The target was N5-carboxyaminoimidazole ribonucleotide mutase, an enzyme of purine biosynthesis. Its binding site spanned helices and neighboring loops, with a nonpolar surface rich in methionine and proline alongside two histidines and a lysine.

Target sequence: MPKVAVIMGSKNDWEYMREAVEILKQFGIDYEARVVSAHRTPEFMMQYAKEAEKRGIEVIIAGAGGAAHLPGMVASLTSLPVIGVPIPSKNLNGLDSLLSIVQMPYGVPVATVAIGGAKNAALLAIRILGIKYKELADKIKKFSEDMRNDVLSTRLEA

Starting minibinder, 72 residues: SSFKELLAKLAELVEKHKGEMDPEDAEMVKKMIKLLAESGDSEPNRNFVKYLLRMMVHYDPEQKEVVEKMAQ

The predicted pose of the binder on its target:
Amino acid sequence: MPKVAVIMGSKNDWEYMREAVEILKQFGIDYEARVVSAHRTPEFMMQYAKEAEKRGIEVIIAGAGGAAHLPGMVASLTSLPVIGVPIPSKNLNGLDSLLSIVQMPYGVPVATVAIGGAKNAALLAIRILGIKYKELADKIKKFSEDMRNDVLSTRLEA
Amino acid sequence: SSFKELLAKLAELVEKHKGEMDPEDAEMVKKMIKLLAESGDSEPNRNFVKYLLRMMVHYDPEQKEVVEKMAQ
């Protein structure tokens, strides 16, 4: 069973990041969700990133708001794919978060989704795992087909 | 550049620009420098120091070419 890490810089980010966990649970994917603060627990953050692969994690979803350092810092310390979720901030409604995550230097990639896009981060993680795990590839195809059929069956009344 | 030289450059840039940085960010990077020095030279640690150096180029754009040469 592949394992996905869902990490965030603050407990306040859980409101957004729990949506990723909900999608992972829907697909039956093993996961862990943790607050990993670069500012308050930098040693733990560094150790977490370095040890993730050995602990069986195959994809990391990292949410952060404001000057959102967590995804980039983790991505520099691991070879695992990192998906960044910009969290809305009170100052710029998440635009600062998005820019901090997406503008990564060469060699340290972070795959970044839309502001607040934790559900799509989870779906992307599942697509990545679907390259290796046929069952997950099949589940993602069914998910897409169900959405298509729901749209095609939509009725509008004037 | 060696790991020790990368760390020294990082410490130099943080000290030079701490007054322009968010105080929490400056303190965070200072703690990370200490942890990196204690942890020693490794590929993940070199990648992390290089990442931190590039983050500091934001505060000192004139250092961009120097930092990139050191990070090679």

The binder met the site with its second and third helices. Helix 2 lay against target residues including His39, Pro42 and Met46, helix 3 reached target Lys50, Leu77 and Pro105, and both touched target His69 and Met73. All structures and binding effects here were computed, and none of the binders was made or tested. Each step edited the baseline, meaning the best design so far, and was compared with it.

## Step 1: P44W

With P44W, predicted affinity fell. Binder Pro44, in helix 3, had rested against target Lys50, and the tryptophan variant could not be placed with confidence. A bulky indole may have fitted poorly where a compact, rigid ring had been.

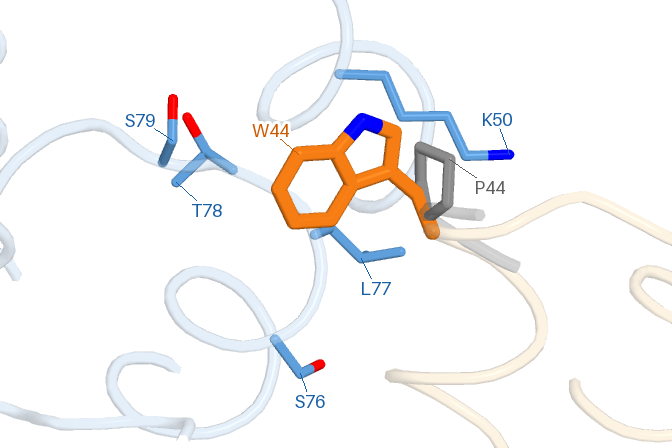
P44W is shown with the old side chain in gray, the new one in orange, and target Lys50, Ser76, Leu77, Thr78 and Ser79 in blue. Each close-up shows one of several predicted models, with close polar atoms joined by dashes; some don't hold up in repeat predictions, and the text doesn't count them.

## Step 2: D25Y

The D25Y variant was predicted to bind far worse. Asp25, in binder helix 2, had formed hydrogen bonds with target His39 and His69. Tyrosine gave no reliable pose, perhaps because its long aromatic side chain could not bridge the histidines as the short carboxylate had.

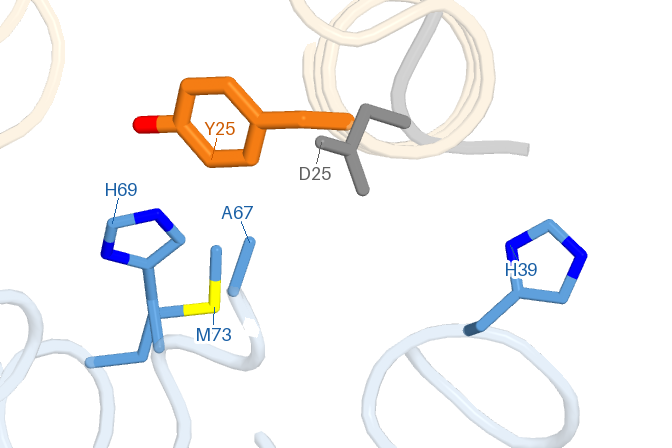
D25Y is shown with target His39, Ala67, His69 and Met73.

## Step 3: D25A

D25A was predicted to impair binding severely. Alanine's methyl group could not hydrogen bond to either target histidine, and the binder's placement became uncertain. Since alanine is small, crowding alone was unlikely to explain this position's sensitivity.

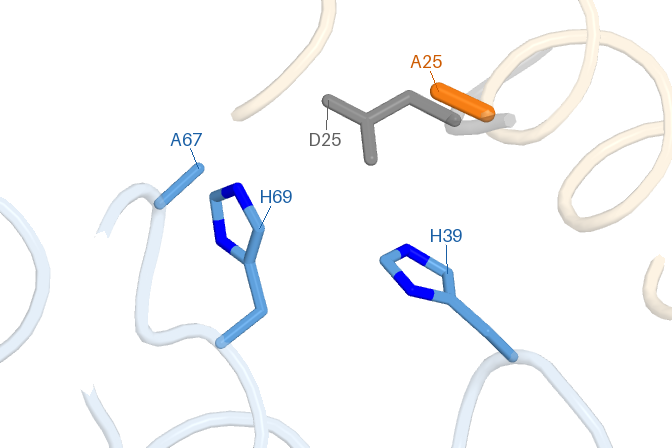
D25A appears beside target His39, Ala67 and His69.

## Step 4: D25L

Predicted affinity fell sharply with D25L. Leucine resembles aspartate in its branched shape but is nonpolar, and it yielded no trustworthy pose. Together, the three replacements suggested that the target histidines needed a compact polar partner.

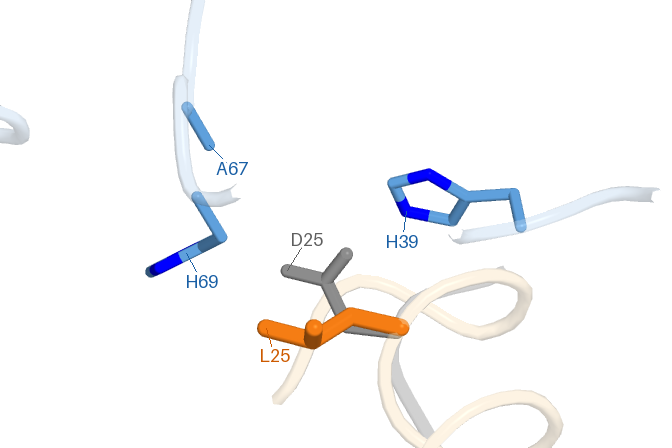
D25L is drawn with target His39, Ala67 and His69.

## Step 5: Y51H

The binder carrying Y51H was predicted to bind much worse. Its helix 3 Tyr51 had lain against target Gly72, Met73, Ser76, Met104 and Pro105. The histidine variant had no dependable pose, and the smaller, more polar ring probably could not cover that broad patch.

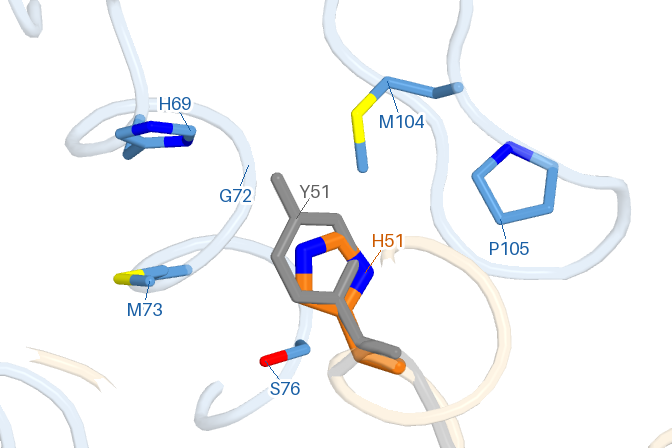
Y51H is shown among target His69, Gly72, Met73, Ser76, Met104 and Pro105.

## Step 6: N45E+N47L

N45E+N47L brought a large fall in predicted affinity. In binder helix 3, Asn45 had hydrogen bonded to target Lys50, while Asn47 had only grazed target Ser76. Glutamate can pair with lysine, but no credible complex emerged, and the loss could not be assigned to either edit alone.

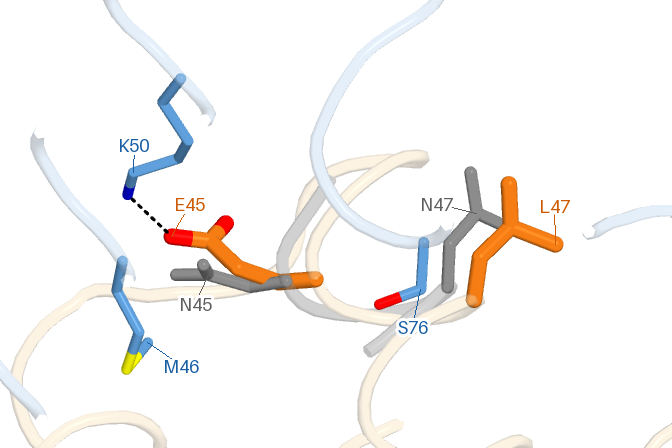
N45E+N47L appears with target Met46, Lys50 and Ser76.

## Step 7: N45Q

N45Q was predicted to impair binding. Glutamine kept the amide group that had bonded to target Lys50 but added a methylene, and the pose became uncertain. The contact may therefore have depended on reach as well as chemistry.

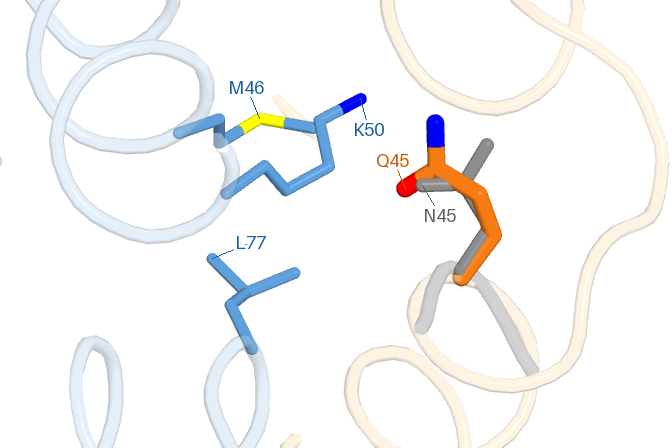
N45Q is drawn beside target Met46, Lys50 and Leu77.

## Step 8: M32L

With M32L, predicted affinity rose. Met32, in binder helix 2, had touched target Ala38, Pro42 and Met73. Leucine kept the latter two and exchanged Ala38 for Met46. A shorter, less flexible hydrophobic side chain may have fitted this nonpolar surface more neatly. M32L was carried into the baseline.

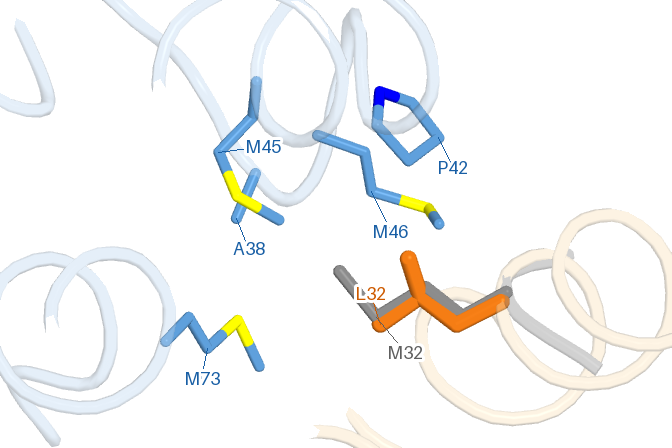
M32L is shown with target Ala38, Pro42, Met45, Met46 and Met73.

## Step 9: F48I

The F48I variant was predicted to bind far worse. In the new baseline, binder Phe48 on helix 3 sat against target Met46, Met73 and Leu77. Isoleucine, though also hydrophobic, gave no reliable pose. Its branching next to the backbone may have suited neither the helix nor this patch.

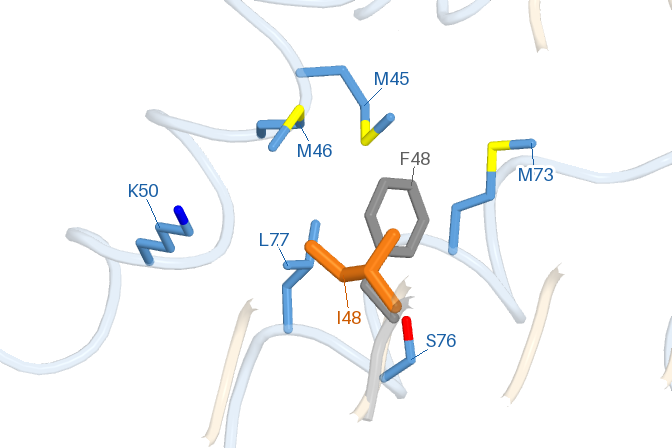
F48I is laid onto the earlier design's pose, with target residues including Met46, Met73 and Leu77.

## Step 10: M28Y+R54H

Predicted affinity fell steeply with M28Y+R54H. Binder Met28, in helix 2, had nestled among target Ala38, His39, His69 and Met73, and binder Arg54, in helix 3, had leaned on target Pro105. The variant could not be positioned confidently, and this step alone did not separate the two effects.

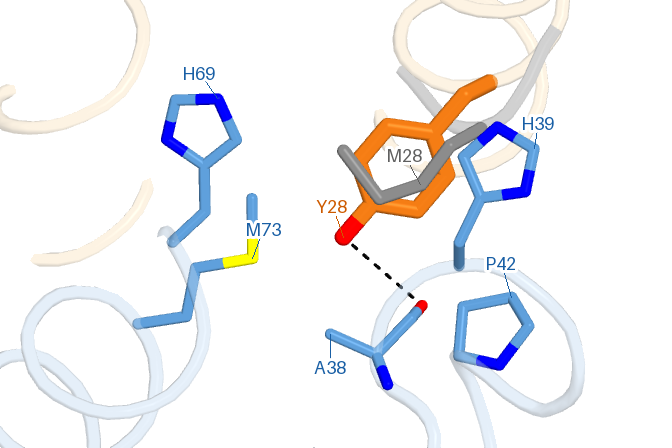
M28Y appears among target Ala38, His39, Pro42, His69 and Met73.

## Step 11: N45Q

N45Q, now made alongside Leu32, was predicted to impair binding severely. Where binder Asn45 had hydrogen bonded to target Lys50, glutamine merely brushed target Met46, Lys50 and Leu77. Binder Ser39 also lost its hydrogen bond to that lysine, so the extra length seemed to upset a small polar network.

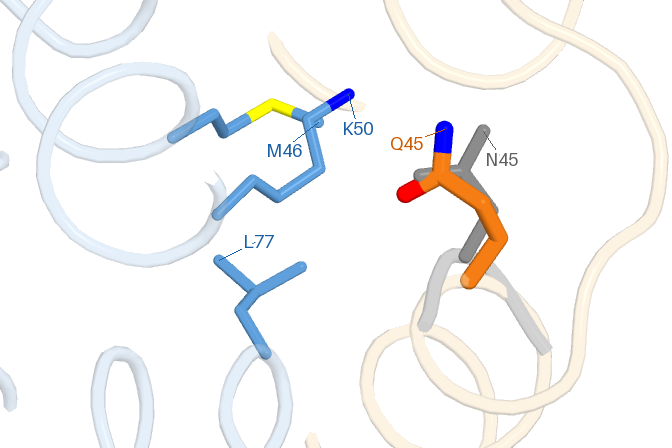
N45Q is shown with target Met46, Lys50 and Leu77.

## Step 12: M28F

With M28F, the design was predicted to bind much worse. Methionine had fitted against target Ala38, His39, His69 and Met73, whereas phenylalanine left the pose in doubt. A rigid ring may not have fitted where a flexible chain did, which could also account for step 10.

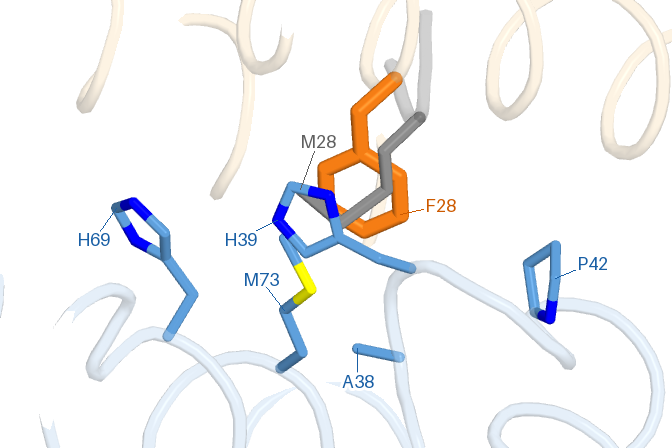
M28F is drawn among target Ala38, His39, Pro42, His69 and Met73.

## Step 13: L35Y

Predicted affinity fell with L35Y. Leu35, in binder helix 2, had contacted target Pro42, Glu43 and Met46, and tyrosine lost Pro42. Elsewhere, binder Ser39 lost its hydrogen bond to target Lys50, binder Pro44 shifted from target Leu77 to Lys50, and binder Asp25 gained packing against target His69. The larger ring may have nudged the whole interface.

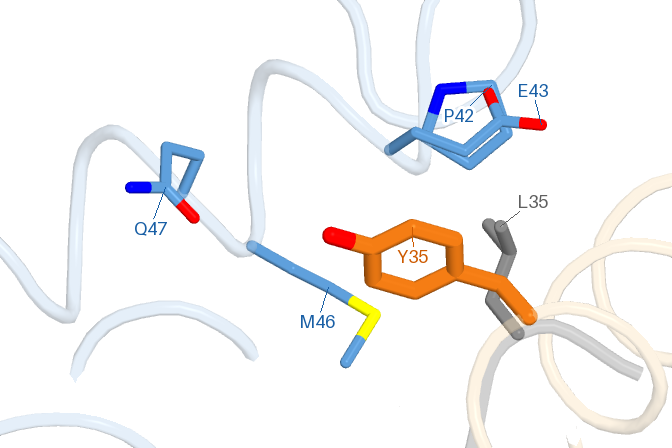
L35Y appears beside target Pro42, Glu43, Met46 and Gln47.

## Step 14: L35F

L35F was predicted to impair binding. Like tyrosine, phenylalanine kept target Glu43 and Met46 but lost Pro42, and the bond from binder Ser39 to target Lys50 again disappeared. This shared pattern pointed to the ring, more than tyrosine's hydroxyl, as the likely problem.

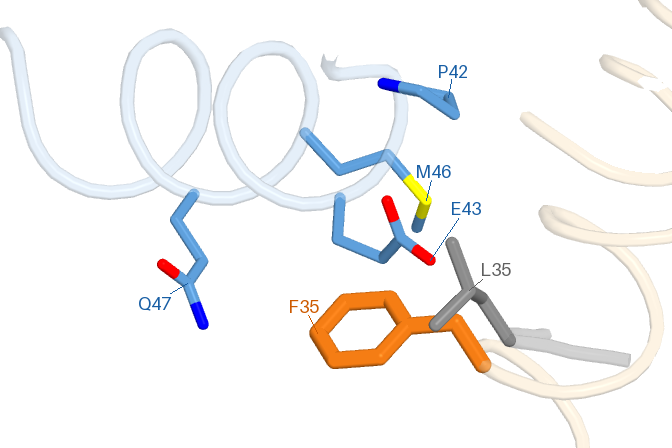
L35F is shown with target Pro42, Glu43, Met46 and Gln47.

## Step 15: L35M+P44Y

The L35M+P44Y variant was predicted to bind far worse. Binder Leu35 had covered target Pro42, Glu43 and Met46, and in this baseline binder Pro44 rested on target Leu77. With no dependable pose, contacts could not explain the loss, and either edit or both might have caused it.

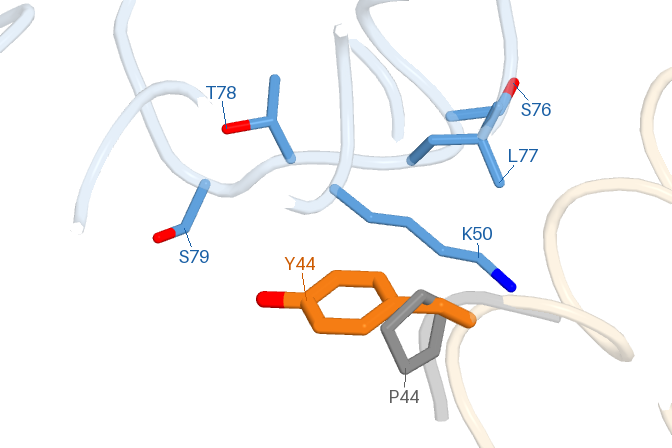
P44Y is drawn with target Lys50, Ser76, Leu77, Thr78 and Ser79.

## Step 16: F48L

F48L was predicted to improve binding. Leucine kept phenylalanine's contacts with target Met46, Met73 and Leu77 and added Ser76, although binder Asp25 lost its hydrogen bond to target His69. Leucine and isoleucine are the same size, so the contrast with step 9 suggested that the position of the branch mattered. F48L joined M32L in the baseline.

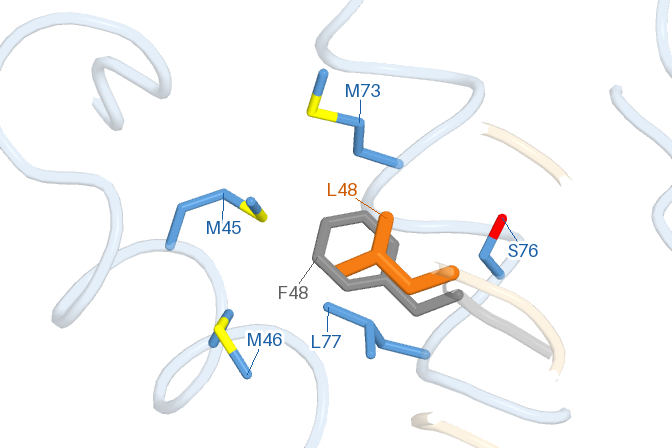
F48L appears among target Met45, Met46, Met73, Ser76 and Leu77.

## Step 17: L48A

With L48A, predicted affinity fell sharply. Binder Leu48 had reached target Met46, Met73, Ser76 and Leu77, while the alanine variant could not be placed reliably. A lone methyl group probably left too much of this patch uncovered.

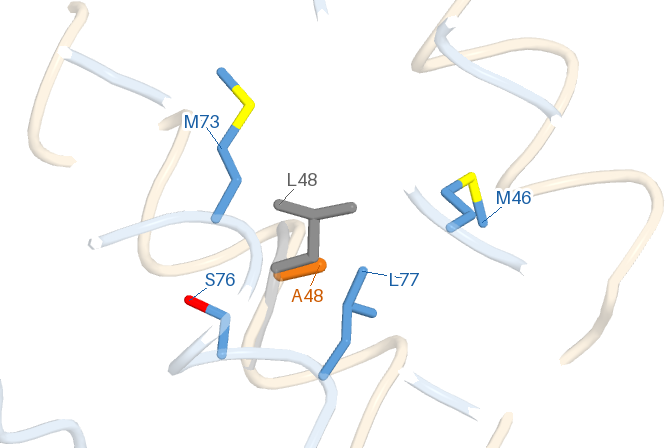
L48A is laid onto the earlier design's pose, with target Met46, Met73, Ser76 and Leu77.

## Step 18: S39E+R54H

The S39E+R54H variant was predicted to bind better. In binder helix 2, Glu39 replaced serine's hydrogen bond to target Lys50 with a salt bridge. Binder His54 kept arginine's contact with target Pro105 and added a hydrogen bond to the backbone of target Gln103. Target His69 gained a hydrogen bond from binder Asp25 and packing from binder Met28, and the binder's own Lys50 bonded to the backbone of target Tyr106.

Neither edit was tried alone, so the credit belonged to the pair, and both entered the baseline. The presence of His54 here also made M28Y the likelier cause of the loss in step 10.

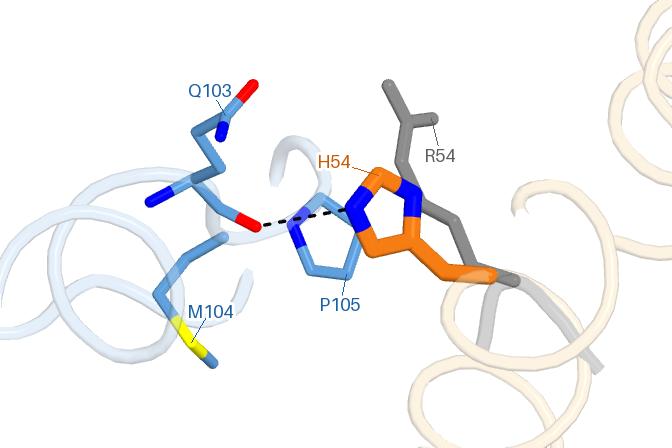
R54H is shown beside target Gln103, Met104 and Pro105.

## Step 19: E24K

E24K left predicted affinity essentially unchanged. Glutamate and lysine alike only skimmed target His39 from binder helix 2, which may explain why reversing the charge mattered little. Hydrogen bonds from binder Lys50 to the target Tyr106 backbone and from binder Tyr51 to target His69 were lost without evident cost. The edit was not kept.

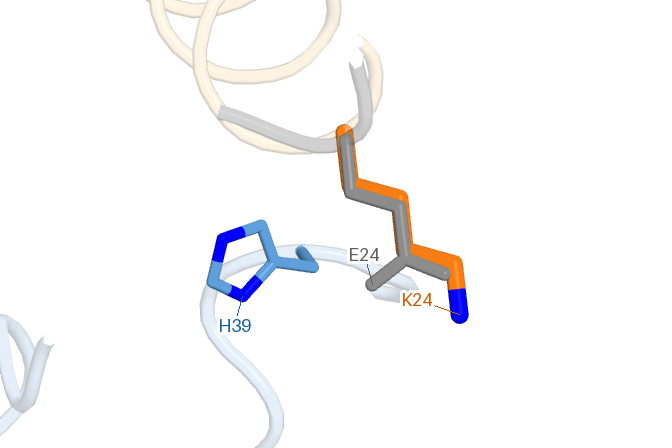
E24K is drawn with target His39.

## The final design and what the predictions favored

The best design carried M32L+S39E+F48L+R54H and was predicted to bind far better than the start, with a confidently modelled interface.

Final sequence: SSFKELLAKLAELVEKHKGEMDPEDAEMVKKLIKLLAEEGDSEPNRNLVKYLLHMMVHYDPEQKEVVEKMAQ

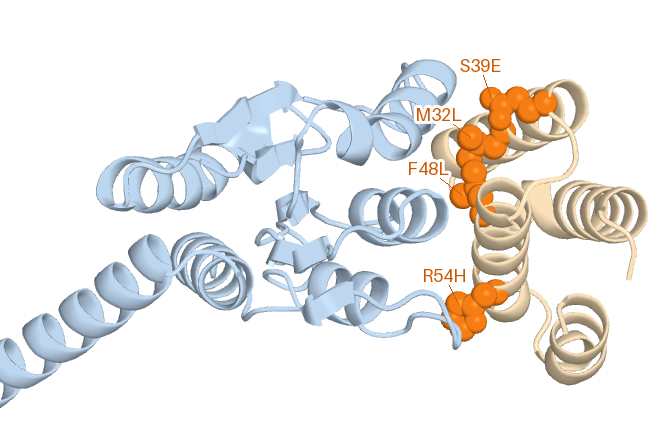
The whole final complex is shown with the target in pale blue, the binder in pale orange, and side chains that differ from the start as orange spheres.

Across the target's nonpolar surface of Pro42, Met46, Met73 and Leu77, the predictions favored leucine at binder positions 32, 35 and 48. Beside target His39 and His69, they favored a short carboxylate at binder position 25 and a flexible methionine at 28. Tyrosine at binder position 51 covered target Gly72, Met73 and Met104 and hydrogen bonded to His69.

Around that core, the predictions favored polar partners of suitable reach. Binder Asn45 and Glu39 engaged target Lys50, and binder His54 met the target loop at Gln103 and Pro105, although Glu39 and His54 were supported only as a pair.

On the binder, the predictions argued against replacing Asp25 with alanine, leucine or tyrosine, against aromatic rings at 28, 35 or 44, and against lengthening Asn45. They also disfavored histidine at 51 and isoleucine or alanine at 48. Overall, they favored hydrophobic side chains of matching shape over added bulk, with the polar contacts to the target's histidines and lysine kept within reach.